Fitting an antibody to the helical surface of HxlR

A surface that mixes exposed aromatic and aliphatic side chains with acids and arginines poses a chemical problem: a binder must cover the greasy parts without leaving buried polar groups unpaired. This site on HxlR, a bacterial helix-turn-helix transcriptional activator, was such a surface, and the binder was an antibody Fv. All structures and binding effects described here, however plausible, were computed rather than measured.

Target: MAQKSFEDYMECPFHLAMSVLEGRWKFAILYVLSARGTLRFKELERSVPGISTRMLTKELKHLESHGIVRRVPYATVPPKVEYSLTDIGISVSPVIDEISKWGEQYLASVDPSTS

Starting design: VH: QVQLVQSGAEVKKPGSSVKVSCKASGGNVKYRSISWVRQAPGQGLEWMGWILSVSGWINYAQKFQGRVIITADESSNTAYMELNSLKSEDTAVYYCAKHRRFSLSLTKGSEYDGLDIWGQGTMVTVSS VL: DIVLTQTPLSLPVSLGDQASISCRSSQSLVDNKGNTYLHWYLQKPGQSPKLLIYKVSERYSGVPDRFSGSGSGTDFTLKISRVEAEDLGVYFCSQFDFFTGSTFGAGTKLELK

In silico complex, binder last:
Amino acid sequence: MAQKSFEDYMECPFHLAMSVLEGRWKFAILYVLSARGTLRFKELERSVPGISTRMLTKELKHLESHGIVRRVPYATVPPKVEYSLTDIGISVSPVIDEISKWGEQYLASVDPSTS
Amino acid sequence: QVQLVQSGAEVKKPGSSVKVSCKASGGNVKYRSISWVRQAPGQGLEWMGWILSVSGWINYAQKFQGRVIITADESSNTAYMELNSLKSEDTAVYYCAKHRRFSLSLTKGSEYDGLDIWGQGTMVTVSS
Amino acid sequence: DIVLTQTPLSLPVSLGDQASISCRSSQSLVDNKGNTYLHWYLQKPGQSPKLLIYKVSERYSGVPDRFSGSGSGTDFTLKISRVEAEDLGVYFCSQFDFFTGSTFGAGTKLELK
């Protein structure tokens, strides 16, 4: 029987999506950018409670490298860098909302007092 | 029916700390957004912070940042609010309360309904 | 912080009167999705606050239909069409913002003349 390679696994659309989107902080960052639009790093950091500077840097680099977040540096005085969702980044929103909708349904099944 | 039962009244000296408990029954604290609100004698309501334990979101009012710690313990089904470096101005009734509905949405708008279930309140007196 | 200014601070009434309480916000409470998280509470003496109205105009379960909420943007109103004895107490407006938290108005005491 043929052994599945790592490359075969990574070509699966579901696993590709999970490799891009997994993690506690990515949902929070996507939510904040969706809710507030274009933000500078410090504004984003203040908007995601409990995130460290180092963790936010790491997560933004990951999201930028996969085309989910746009980073735009401006050569102004003083200099500024803005972050926003790309078109592909925005297109993830309905998917996450469906997961959240299922999560609310699941919560109601395990804790009926939430309905 | 969800109920929130708070710990009893406390008398504290300035400079000390207080930790108020809020035990939930009829529902799971893990899945709830819990706010803490205080009321000094004869005064209005003052929001202190909130926690959504399942997602790890915690937010503090700027006035209390650095002095307040809000936590939840799933095993005891209890939320906690700890206020440090107490002053006489911290004399108040402290309430825990849950949001009616609290949900996040990236497309259509979130639900942040009002606080529908309140604890009975905990009087904290800081005598100078 | 978002400041909520309530007027009047004291509202003397006779039973059966119509009452109107104003809440003005220092900035618009409409988020970028068009939602407004403005709520109203009643606190009777010696009791915890009770939710009356959430999201501007939604009546909480068990709240009589003589209570109504309205408004948009920065200006909000709670109306009581016919005041009853059980309606006496202090009314608070409140707003919630996911990122900056919640604030309350100073309260309006509804009391008998």
């Amino acid at each position: 029987m043929a052994q599945k390679s790592f490359e075969d696994y990574m070509e699966c659309p579901f696993h590709l999506a999970m490799s891009v989107l997994e993690g506690r902080w990515k949902f929070a960052i996507l939510y904040v950018l969706s809710a507030r639009g274009t933000l500078r790093f410090k504004e984003l950091e203040r908007s995601v409670p409990g995130i460290s500077t180092r963790m936010l840097t790491k997560e933004l680099k990951h999201l930028e490298s996969h085309g989910i977040v746009r980073r735009v540096p401006y050569a102004t005085v003083p200099p500024k860098v803005e972050y926003s969702l790309t078109d592909i980044g925005i297109s993830v929103s309905p998917v996450i909302d469906e997961i959240s909708k299922w999560g609310e349904q699941y919560l109601a099944s395990v804790d009926p007092s939430t309905s | 029916q969800v109920q929130l039962v708070q710990s009893g009244a406390e008398v504290k000296k300035p400079g000390s700390s207080v930790k108020v408990s809020c035990k939930a029954s009829g529902g799971n604290v893990k899945y709830r957004s819990i706010s803490w609100v205080r009321q000094a004698p004869g005064q209005g309501l003052e929001w202190m912070g909130w926690i959504l334990s399942v997602s790890g979101w915690i937010n503090y009012a700027q006035k209390f940042q650095g002095r307040v710690i809000i936590t939840a313990d799933e095993s005891s089904n209890t939320a906690y609010m700890e206020l440090n470096s107490l002053k006489s101005e911290d004399t108040a009734v402290y309430y825990c309360a849950k949001h009616r509905r609290f949900s996040l949405s990236l497309t259509k708008g979130s639900e942040y309904d009002g606080l529908d279930i309140w604890g009975q309140g905990t009087m904290v007196t800081v005598s100078s | 912080d978002i400041v909520l200014t309530q007027t009047p601070l004291s509202l003397p009434v006779s039973l059966g009167d119509q009452a109107s309480i104003s809440c003005r916000s220092s900035q618009s409470l409409v988020d970028n999705k068009g939602n407004t998280y403005l709520h109203w509470y009643l606190q009777k003496p010696g009791q915890s606050p009770k939710l009356l109205i959430y999201k501007v105009s939604e009546r909480y379960s068990g709240v009589p239909d003589r209570f109504s909420g309205s408004g948009s943007g920065t200006d909000f109103t709670l109306k009581i069409s016919r005041v009853e004895a059980e309606d006496l107490g202090v009314y608070f407006c409140s707003q919630f913002d996911f990122f900056t938290g919640s604030t309350f108005g100073a309260g309006t005491k509804l009391e008998l003349k």

Numbering is sequential along each chain. Antibody residues carry VH or VL, and unprefixed residues belong to the target. Initially, CDR-H3 lay against F27, Y31 and the helix bearing D97, CDR-H2 approached R24 and P49, CDR-H1 reached D111, and VL covered the region around A35. Each design was built on, and compared with, the current lead.

The first design, VL N32G, was predicted to be unfavorable for HxlR binding. The CDR-L1 asparagine had hydrogen-bonded to the S34 and A35 backbone and rested against A35. Glycine has no side chain for either job, and no reliable pose emerged.

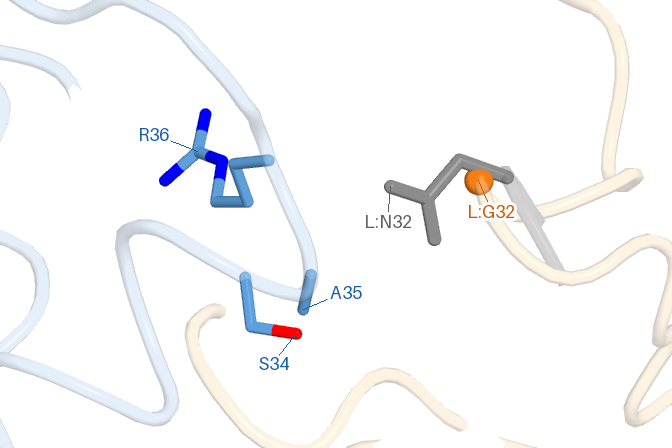
VL N32G near S34, A35 and R36, with the old side chain gray, the new orange and target residues blue. Here and below, any dashes link polar atoms that lie close in one sampled model; a bond that most other predictions lack is treated as absent in the text.

With VH R101Y, L106N and T107H swapped in, the Fv ended up a much weaker predicted binder. In CDR-H3, the arginine had paired with E104, the leucine had nestled among F27, L30, Y31 and I96, and the threonine had hydrogen-bonded to D97. Losing charge, nonpolar packing or the hydroxyl could each have hurt, but the complex was too uncertain to say.

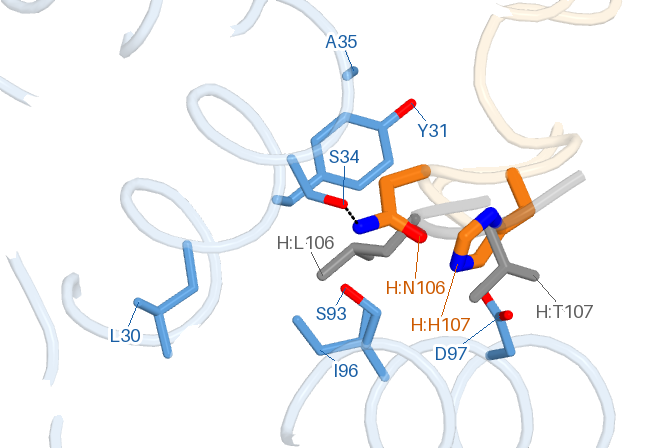
VH L106N and T107H beside L30, Y31, I96 and D97.

The model suggested that VH N28T, I58G and L106I raised affinity, and this became the current lead. VH T28 kept the backbone hydrogen bond to D111, and VH I106 retained most of the leucine's packing. In CDR-H2, the isoleucine had only grazed P49, whereas glycine formed backbone-to-backbone hydrogen bonds with P49 and G50, and VH W50 now lay against P49. Closer approach of the loop may have helped, though no substitution was tested alone.

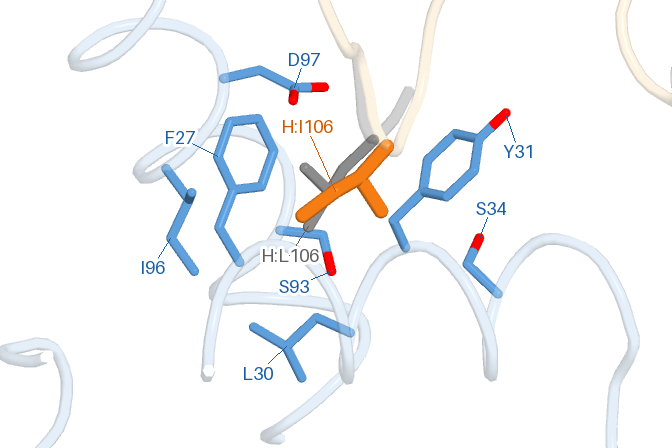
VH L106I among F27, L30, Y31 and I96.

VH S55G and G56Q with VL F99L were computed to be strongly unfavorable. The serine backbone had bonded to R24, the glycine had skirted W25 and P49, and the CDR-L3 phenylalanine had covered Y31, V32, R36 and S47. Glutamine may have crowded CDR-H2, but no dependable structure showed this.

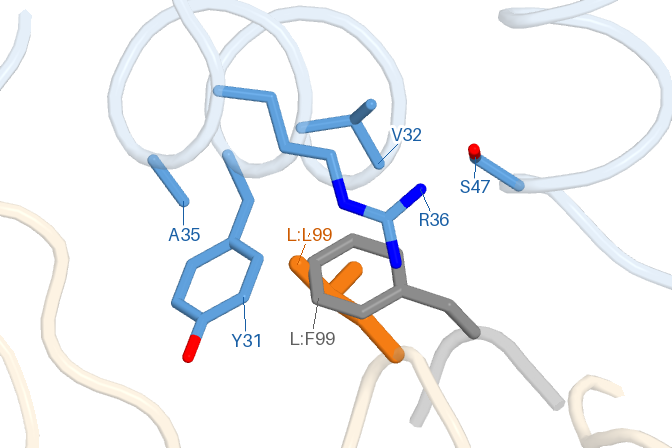
VL F99L near Y31, V32, R36 and S47.

Swapping in VH W57F gave a far weaker predicted binder, with no settled pose. The tryptophan had leaned on W25, F27 and A28 and hydrogen-bonded to the R24 backbone. Phenylalanine is smaller and lacks the indole NH, so aromaticity alone was apparently insufficient.

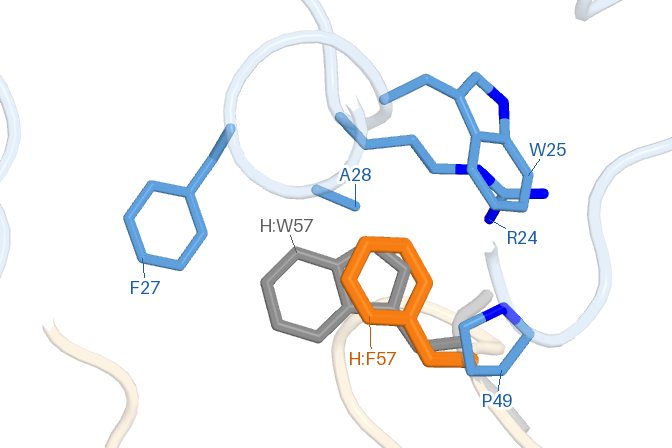
VH W57F beside R24, W25, F27 and A28.

Modelled affinity fell sharply with VH R32Y. This CDR-H1 arginine had formed a salt bridge with D111 and a hydrogen bond to S113. The variant could not be placed confidently, plausibly because neutral tyrosine cannot balance the aspartate.

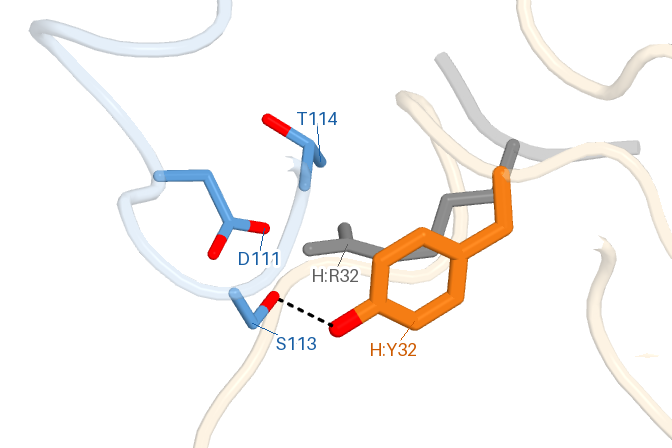
VH R32Y near D111, S113 and T114.

VH S53L was predicted to be highly unfavorable and yielded no trustworthy pose. The serine had merely brushed R24, so its contacts did not explain the result; leucine may have distorted CDR-H2.

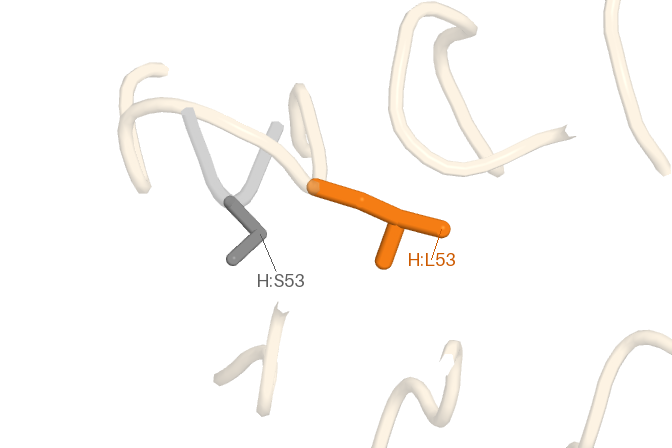
VH S53L, with no target residue close enough to draw.

Combining VH S53L with K98I also left a much weaker predicted binder, its position unresolved. The lysine, at the base of CDR-H3, had scarcely reached S113. Since VH S53L had fared as badly alone, little could be learned about VH K98I.

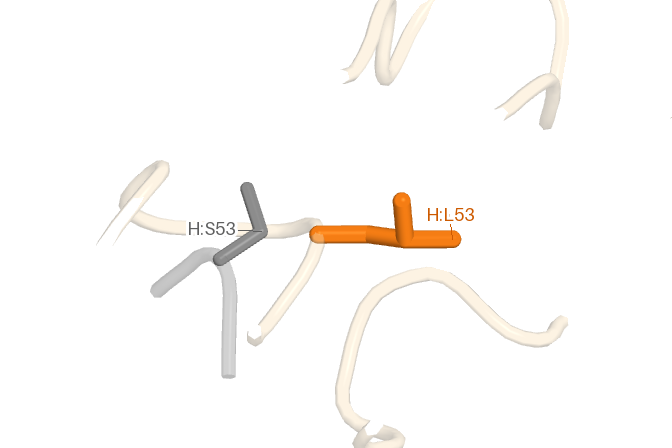
VH S53L laid onto the earlier design's pose, with no target residue close enough to draw.

The model put affinity far lower with VH G56Q and L104I, and found no convincing complex. The leucine had packed against F27 and Y31, where a β-branched isoleucine might fit poorly, but the glutamine was an equally possible cause.

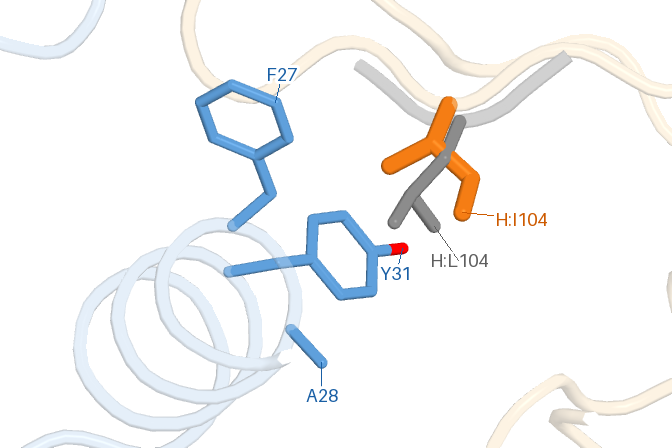
VH L104I beside F27, A28 and Y31.

VH T28V with G58S was markedly unfavorable in the prediction, which left the pose uncertain. Both original residues had bonded through backbone, to D111 and to P49 and G50 respectively. Valine could in principle preserve its bond, while even serine's small side chain might obstruct the close approach to P49.

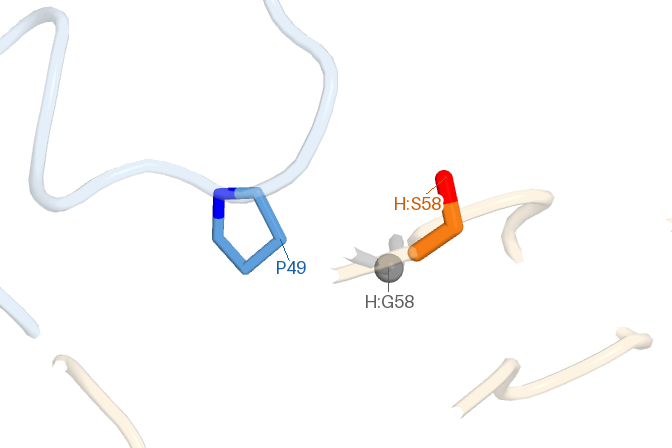
VH G58S next to P49.

With VH W57A, I106L and Y112I in place, the Fv became a weaker predicted binder. Alanine touched P49 instead of R24, W25, F27 and A28, and the VH G58 backbone bonds disappeared. VH I112 lost the tyrosine's hydrogen bond to Y31, while VH L106 reproduced the isoleucine's contacts. New CDR-L1 bonds to S34 and A35 apparently did not compensate. The contacts did not reveal why this design suffered less than VH W57F.

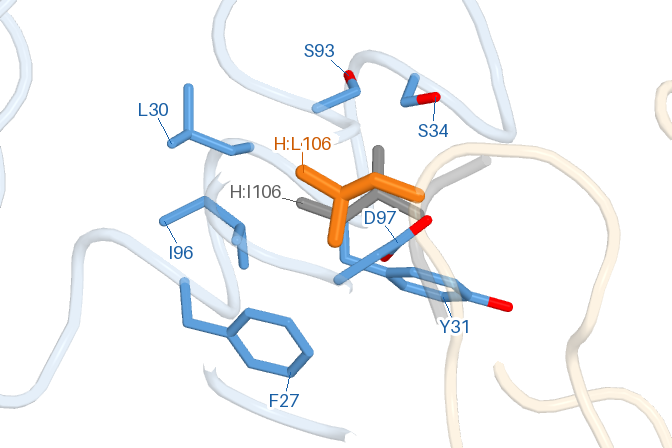
VH I106L among F27, L30, Y31 and I96.

The model suggested that VH S110N lowered affinity. The CDR-H3 serine had hardly met Y31, whereas asparagine both packed against it and hydrogen-bonded to it. These added contacts left the decline unexplained.

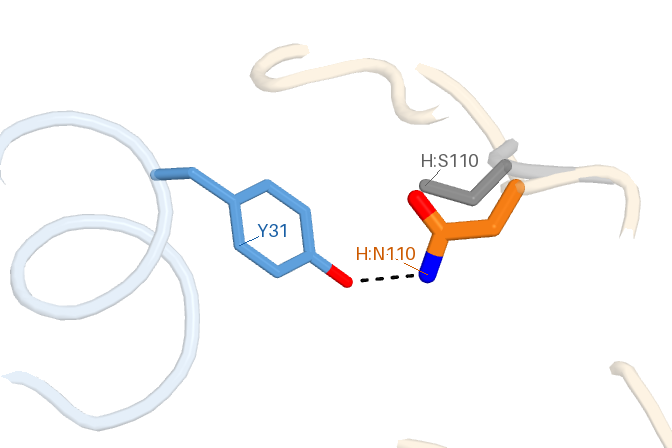
VH S110N beside Y31.

VL F99S was predicted to be favorable, and it became the current lead. Serine gave up the ring's packing on Y31, V32 and R36, but stayed against S47 and hydrogen-bonded to its backbone, while VL F98 gained contact with V32. A small hydroxyl probably suited this polar edge better than a bulky hydrophobe.

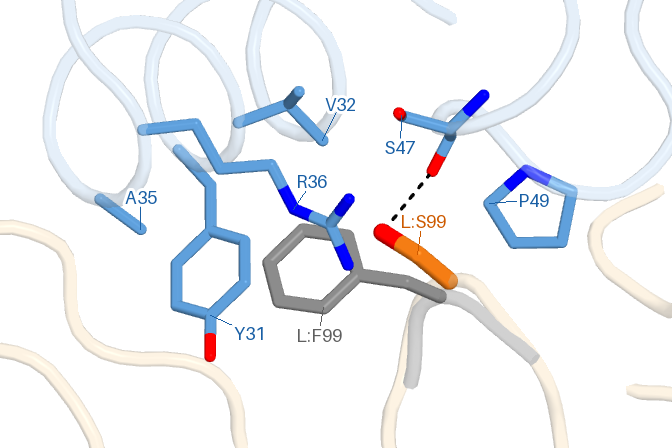
VL F99S near Y31, V32, R36 and S47.

Swapping in VH V54I and VL N32D produced a stronger predicted binder, and both were carried forward. Isoleucine, like valine, only skimmed R24. Aspartate kept the A35 packing but lost the bond to the S34 backbone, and VL S99 gained a hydrogen bond to R36. Negative charge near R36 may have helped, though the two substitutions were never separated.

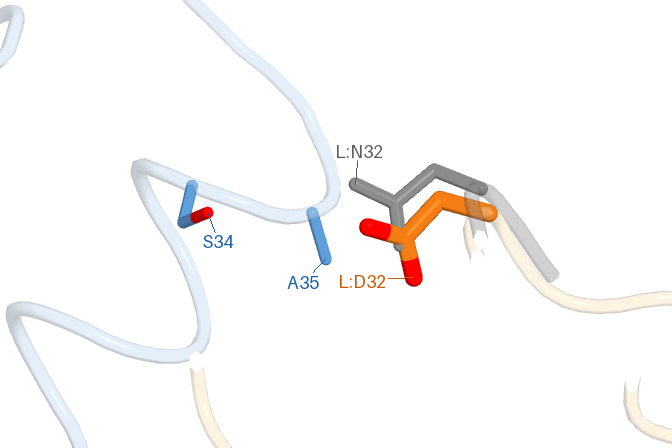
VL N32D beside S34 and A35.

Computed affinity dropped steeply with VH W50Y and VL D32L, and no clear pose remained. The tryptophan had packed on P49 and the aspartate on A35. A smaller ring might cover proline less well, and VL position 32 may prefer a compact polar side chain.

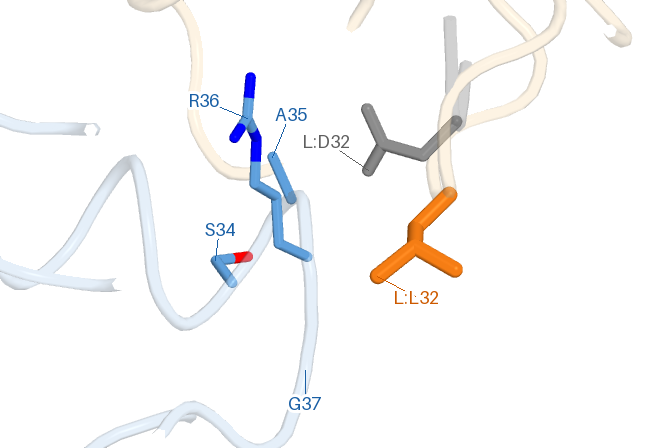
VL D32L near S34, A35 and R36.

VH G26N, S55G and R101A were predicted to be very unfavorable. The first two positions, in CDR-H1 and CDR-H2, touched the target only lightly before and after. Alanine abolished the salt bridge to E104, and the links from VH K108 to E98 and VH W57 to R24 also vanished. The lost charge pairs seemed the likeliest cause.

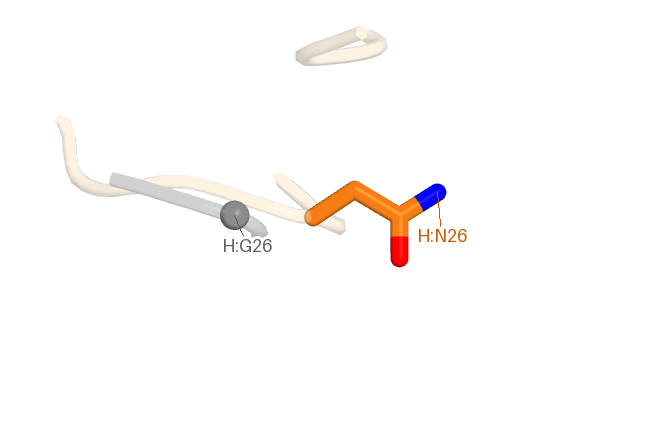
VH G26N, with no target residue close enough to draw.

Introducing VH T107I and VL D97N left a weaker predicted binder. Isoleucine preserved the packing on S93 and P94 and the backbone bond to the target's D97, but lacked the hydroxyl that had also bonded to it. VL N97 lost the salt bridge to R36, and VL S99 released that arginine too. New CDR-H2 backbone bonds to R24 apparently could not offset these polar losses.

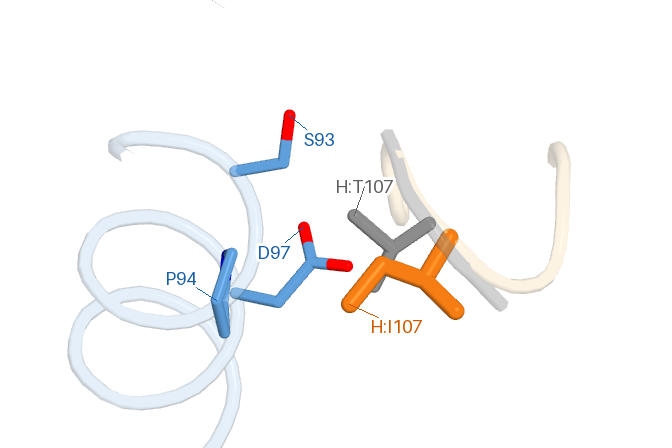
VH T107I beside S93, P94 and D97.

The best design overall carried VH N28T, V54I, I58G and L106I with VL N32D and F99S. It had a confidently modelled interface and was predicted to bind far better than the start.

Final design: VH: QVQLVQSGAEVKKPGSSVKVSCKASGGTVKYRSISWVRQAPGQGLEWMGWILSISGWGNYAQKFQGRVIITADESSNTAYMELNSLKSEDTAVYYCAKHRRFSLSITKGSEYDGLDIWGQGTMVTVSS VL: DIVLTQTPLSLPVSLGDQASISCRSSQSLVDDKGNTYLHWYLQKPGQSPKLLIYKVSERYSGVPDRFSGSGSGTDFTLKISRVEAEDLGVYFCSQFDFSTGSTFGAGTKLELK

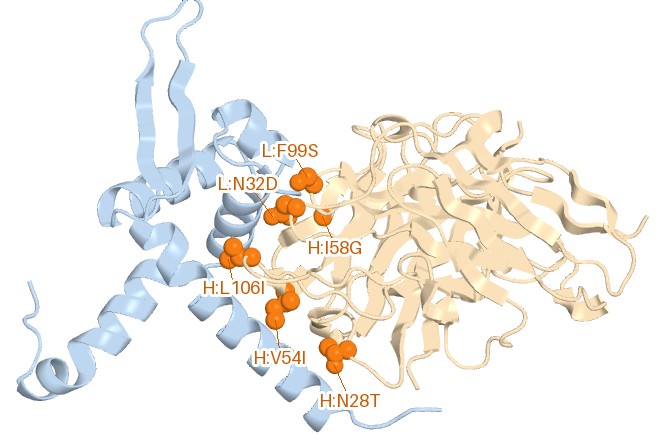
The final complex, target pale blue and binder pale orange, with side chains that differ from the start as orange spheres.

The predictions favored a hydrophobic center, with VH L104 and either isoleucine or leucine at VH 106 against the patch around F27 and Y31, and VL F98 alongside. They favored charge and hydrogen bonding around it: VH R32 for D111, VH R101 for E104, VH K108 for E98, VH T107 for D97, VH Y112 for Y31 and VL D97 for R36. CDR-H2 fared best with tryptophans at VH 50 and 57, serine at VH 53 and glycines at VH 56 and 58, while VL 32 and 99 suited small polar side chains. Several of these preferences rested only on combined substitutions or modelled contacts. The changes to avoid were those that broke salt bridges, shrank VH W57 or added bulk at the small CDR-H2 positions, and an extra contact did not by itself mean better predicted binding.